# Stepwise changes to a nanobody against a Pedobacter DUF4138 protein

The target was a DUF4138 domain-containing protein from Pedobacter: MRTLKLIAIGFLWSIKVLYANDSLKVDHLIQKIANTHLSQIQSDANGKVNGQLSKVLIVGDSLFFKLQIANRSNLNYQIDFIRFYVRDLKTSKRTVTQEQELYPIVSSVNQNNALKAGASLNEVFVLKQFPISKTSALFIEVYEKSGSRHLYLKVKQKHILKAKAISSIFNQK

The starting nanobody, numbered sequentially along its chain, was: QVQLVESGGGLVQVGGSLRLSCVVSGSIGSLYNIGWYRQAPGKRREMVADITFSGKTKYAGSVKGRFTISRDNAKKTSYLQMNNVKPEDTGVYYCRLINFGRYWGQGTQVTVSS

All structures and binding outcomes described here were predicted by computer modelling of the interface, and none was measured.

## Round 1: S30D+T57P

With S30D+T57P, predicted binding worsened, and the starting design remained the running best. Neither S30 in CDR1 nor T57 in CDR2 had made steady contact with the target, and the variant could not be placed reliably. The contacts therefore offered no explanation, although proline may have distorted CDR2.

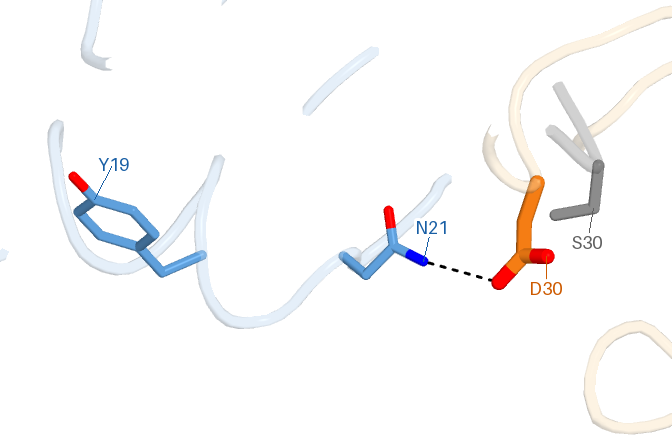
S30D near target Y19 and N21, with the old side chain in gray, the new one in orange and target residues in blue. Throughout, dashed lines are the polar contacts of just the one model drawn; the text follows the consensus of the predictions, so the two can differ.

## Round 2: G55D+I98G

Following G55D+I98G, the nanobody was predicted to bind far more strongly, and both changes were carried forward. In CDR3, I98 had rested against target Q111, whereas G98 made no lasting contact, nor did either residue at CDR2 position 55.

The pose shifted: binder L31 and F53 gained packing against target I105, and binder N99 hydrogen-bonded to the backbone of target N110, while binder R96 lost its salt bridge to target D80. Removing the isoleucine may have allowed a better fit, but neither change was tested alone.

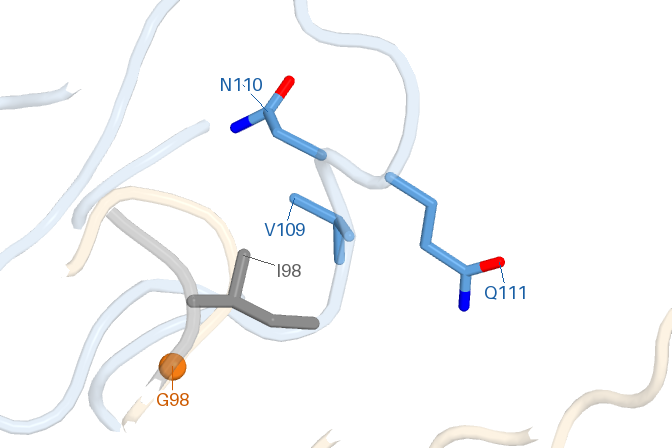
I98G beside target V109, N110 and Q111.

## Round 3: G101R+Y103N

The predicted affinity conferred by G101R+Y103N fell far below that of the running best, and this CDR3 pair was discarded. R101, like the glycine, only grazed target F81. Binder Y103 had packed and hydrogen-bonded with target E101 and Y103, whereas N103 kept only a hydrogen bond to the latter. Binder R102 also lost its salt bridge to target E101, and binder F100 its contact with target F125, suggesting a wider disturbance of the loop.

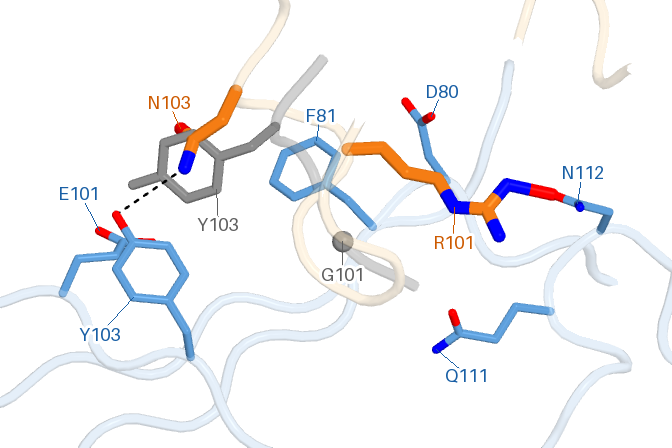
G101R+Y103N with target residues including F81, E101 and Y103.

## Round 4: Y32V+L97A

The effect of Y32V+L97A on predicted binding was negative, so neither change was kept. CDR1 position 32 had no steady contact before or after, but shortening L97 in CDR3 removed its packing against target Y103. The pose moved, and binder F100 lost its backbone hydrogen bond to target I82. The leucine may have helped to seat CDR3.

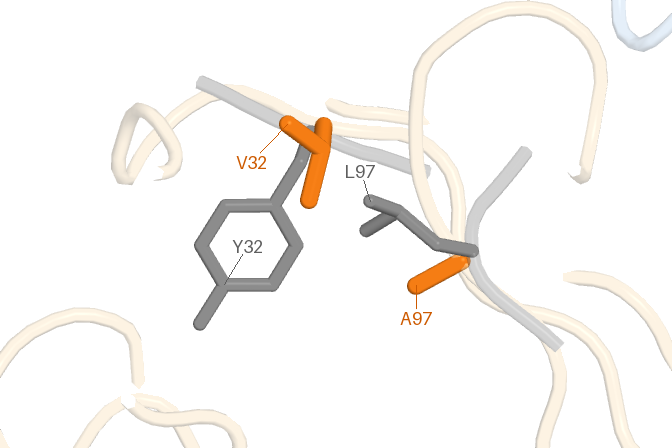
Y32V+L97A, with the old binder laid onto the new pose and no target residue close enough to draw.

## Round 5: Y32F

Y32F greatly improved predicted binding and joined the running best. Whereas the tyrosine had made no steady contact, F32 brushed target I105. Elsewhere, binder F100 gained packing against target L121, and binder N99 lost its hydrogen bond to target N110. Since only a hydroxyl was removed, a less polar ring probably suited this hydrophobic neighbourhood, although so light a contact hardly explained the size of the gain.

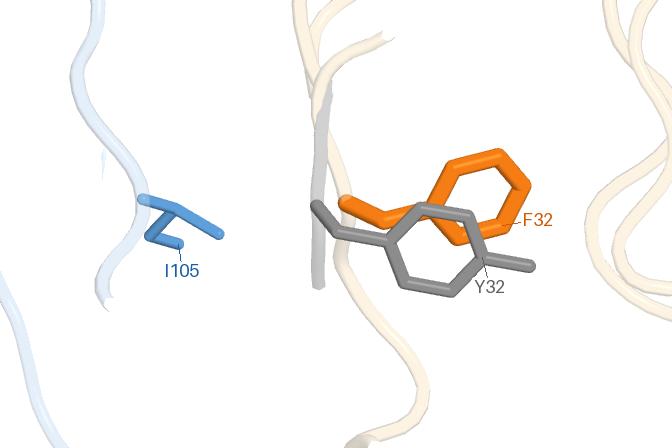
Y32F beside target I105.

## Round 6: K56R+Y103N

Following K56R+Y103N, the nanobody bound more strongly in the model and became the running best. In CDR2, R56 preserved the lysine's salt bridge to target D27 and hydrogen bond to the backbone of target S107, and added packing against that serine. Binder S54 gained a hydrogen bond to target D27.

N103 only skimmed target E101 and Y103, against which the tyrosine had packed. The gains in CDR2 may have outweighed this loss, and the binder's tyrosine was evidently dispensable here.

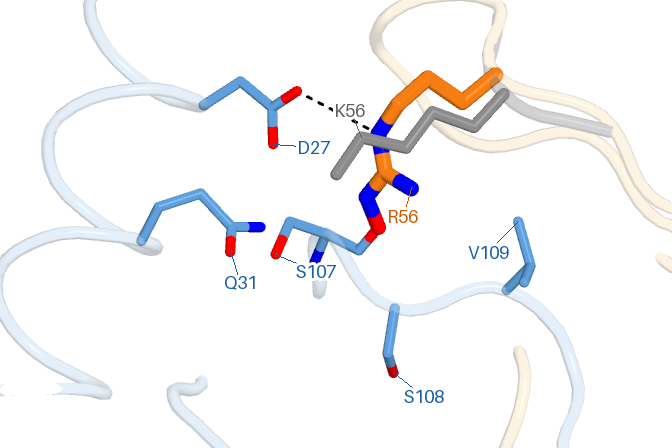
K56R with target D27, Q31 and S107 to V109.

## Round 7: R56K+R102I

The computed affinity of R56K+R102I trailed that of the running best, and the pair was dropped. K56 retained the salt bridge to target D27 but no longer packed against target S107. In CDR3, I102 lay against target F81, R83 and E101, but could not reproduce the arginine's salt bridge to E101. That loss may have cost more than was gained by removing a positive charge near target R83.

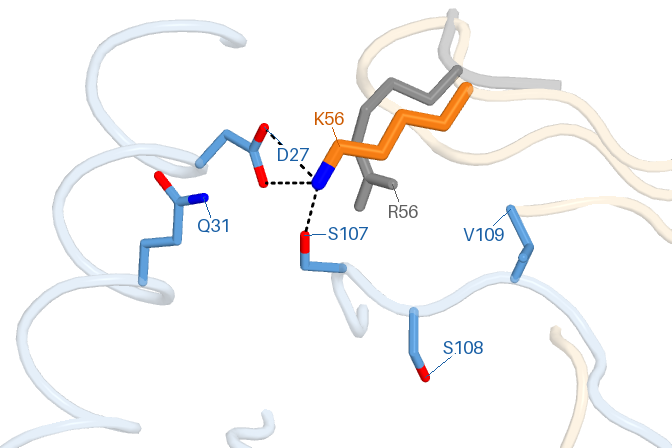
R56K with target D27, Q31 and S107 to V109.

## Round 8: R102S+N103Y

R102S+N103Y had a strongly negative effect on predicted binding and was set aside. The restored tyrosine packed and hydrogen-bonded with target E101 and Y103. S102, however, kept only a glancing contact with target F81 in place of the arginine's packing and salt bridge. Binder Y37, M47 and D50 also lost interactions with target N110. The tyrosine apparently could not compensate for so short a neighbour.

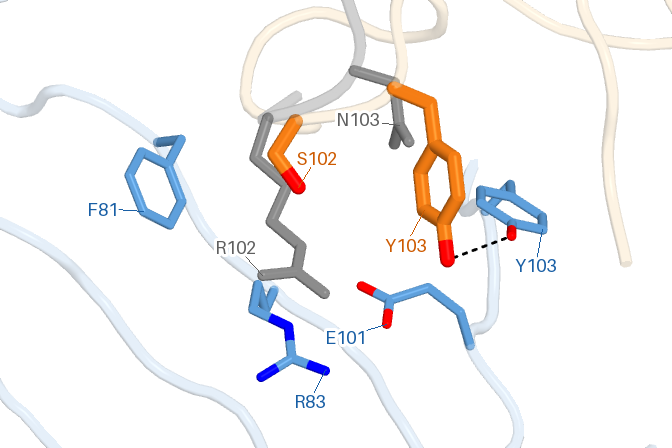
R102S+N103Y with target F81, R83, E101 and Y103.

## Round 9: S27L

With S27L, predicted binding held at about the same level, and the serine was retained. The leucine in CDR1 packed against target Y103, which the serine had scarcely reached, but the added hydrophobic contact brought no evident benefit.

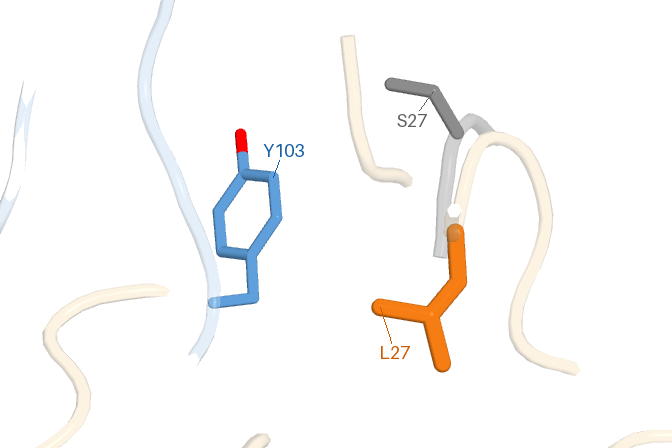
S27L beside target Y103.

## Round 10: R56I+R102Y

Following R56I+R102Y, the nanobody was expected to bind far more weakly, and the running best stood. No dependable pose emerged, so the new contacts were unknown. The arginines had formed salt bridges with target D27 and E101, and neutral replacements plausibly removed both attractions at once.

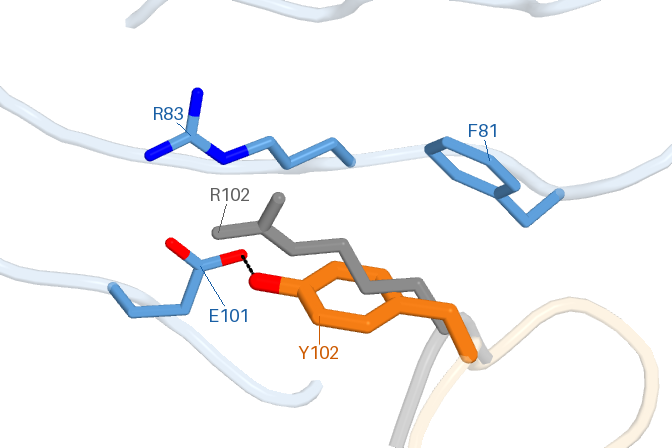
R102Y with target F81, R83 and E101.

## Round 11: S54D+N99H

The modelled affinity of S54D+N99H lagged far behind that of the running best, and neither change was adopted. S54 in CDR2 had hydrogen-bonded to target D27, whereas D54 made no steady contact, perhaps because the carboxylates repelled each other. In CDR3, H99 exchanged the asparagine's packing against target N110 for marginal contacts with target V106, V109 and Q111. Either change could have been responsible.

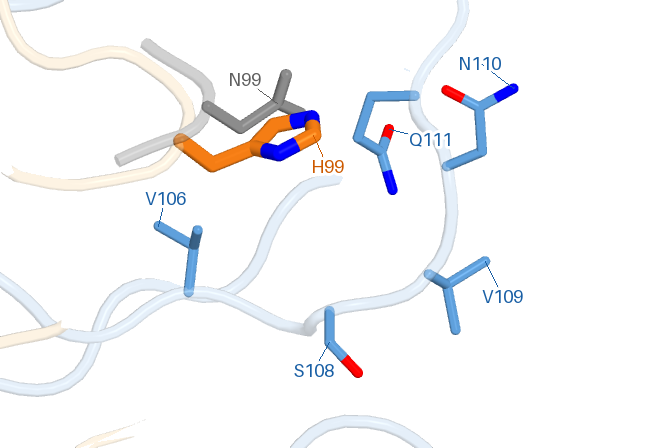
N99H with target V106 and S108 to Q111.

## Round 12: R56K+N99Q

The effect of R56K+N99Q on predicted binding was positive, and both changes entered the running best. Q99 still packed against target N110 and added hydrogen bonds to the backbone and side chain of target S108. K56 kept the arginine's contacts with target S107 but not its salt bridge to target D27. Glutamine's longer reach offered a plausible explanation for the gain, although its contribution was not isolated.

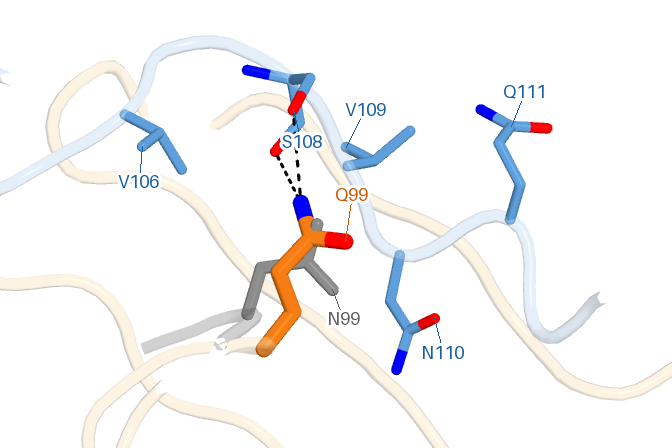
N99Q with target V106 and S108 to Q111.

## Round 13: F100L+R102L

Predicted binding worsened sharply with F100L+R102L, and the pair was rejected. F100 in CDR3 had nestled among target I79, I82, V106, E123 and F125. L100 kept the backbone hydrogen bond to target I82 but packed only against target I79 and N113, suggesting that it filled the site less well than the ring. L102 remained against target F81 and R83, without the salt bridge to target E101.

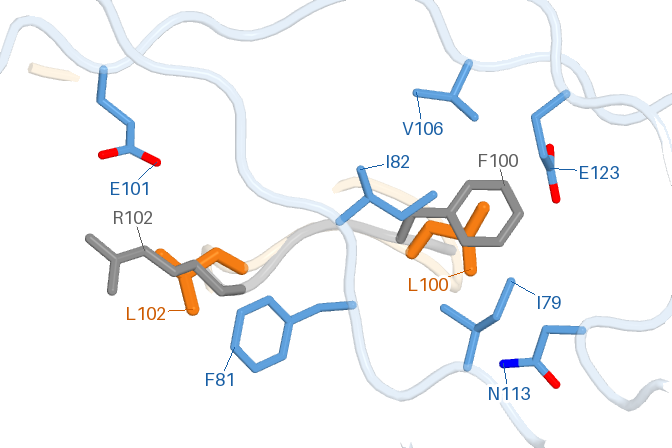
F100L+R102L with target residues including I79, F81, I82 and E101.

## Round 14: L97D+N103V

Following L97D+N103V, computed binding was far weaker, and both changes were abandoned. L97 had packed against target Y103, which binder N103 touched only lightly. The variant had no reliable placement, but putting a carboxylate where leucine had met an aromatic ring was probably unfavorable.

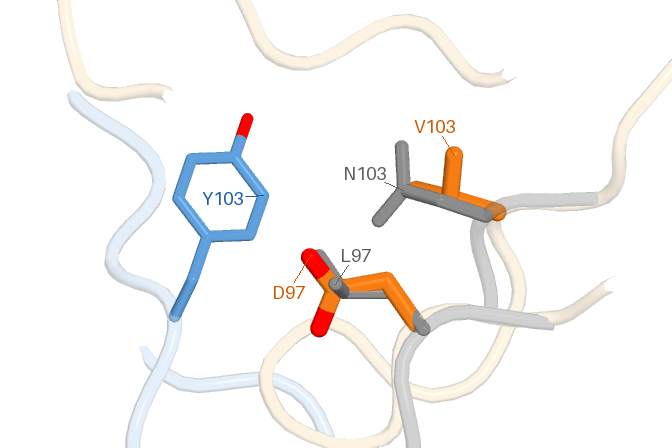
L97D+N103V near target Y103, with the variant laid onto the earlier design's pose.

## Round 15: F53K+G101E

The affinity predicted for F53K+G101E fell far short of that of the running best, which was retained. F53 in CDR2 had packed between a target helix (S23, V26, D27 and I30) and loop (I105 to S107), while G101 merely brushed target F81. The new complex could not be modelled with confidence. Lysine probably suited the largely hydrophobic site poorly, although replacing the glycine may also have strained CDR3.

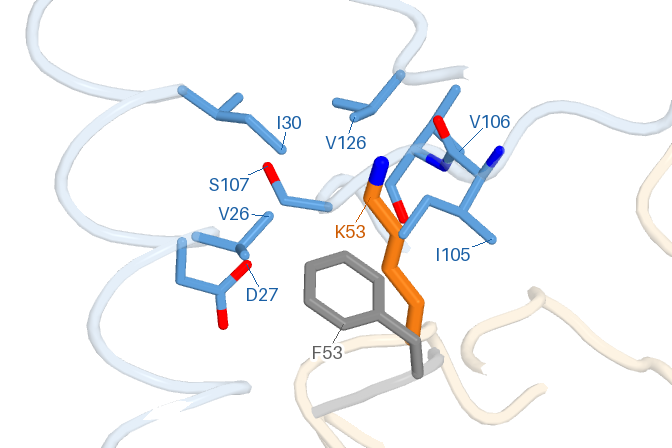
F53K near target residues including V26, I30, I105 and V106, with the variant laid onto the earlier design's pose.

## Y32F+G55D+I98G+N99Q+Y103N

The best design overall came from round 12. It had a confidently modelled interface and was predicted to bind far better than the starting nanobody.

Its sequence was: QVQLVESGGGLVQVGGSLRLSCVVSGSIGSLFNIGWYRQAPGKRREMVADITFSDKTKYAGSVKGRFTISRDNAKKTSYLQMNNVKPEDTGVYYCRLGQFGRNWGQGTQVTVSS

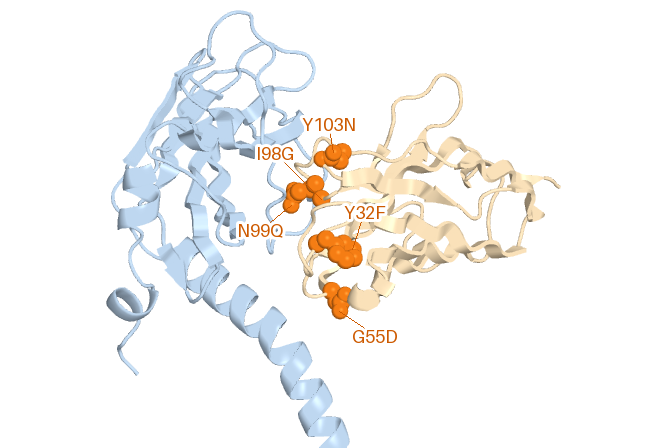
The final complex, with the target in pale blue, the binder in pale orange and side chains that differ from the start as orange spheres.

The predictions favored designs with two aromatic anchors: binder F53 against target V26, I30, I105 and V106, and binder F100 against target I79, I82 and F125. These were supported by leucine at binder position 97 against target Y103, and by arginine at 102, which combined packing with a salt bridge to target E101. Along the target loop from S107 to N110, the best design offered hydrogen-bonding side chains through Y37, D50, Q99 and K56, where arginine was also accommodated.

Phenylalanine at binder position 32 was the only improvement isolated by a single change, while glycine at 98 was favored together with D55. The predictions disfavored charge at the binder's hydrophobic positions 53 and 97, an acid at 54 beside target D27, a smaller residue at 100, charged replacements for G101 and neutral replacements for R102, although each of these cautions rested on paired changes.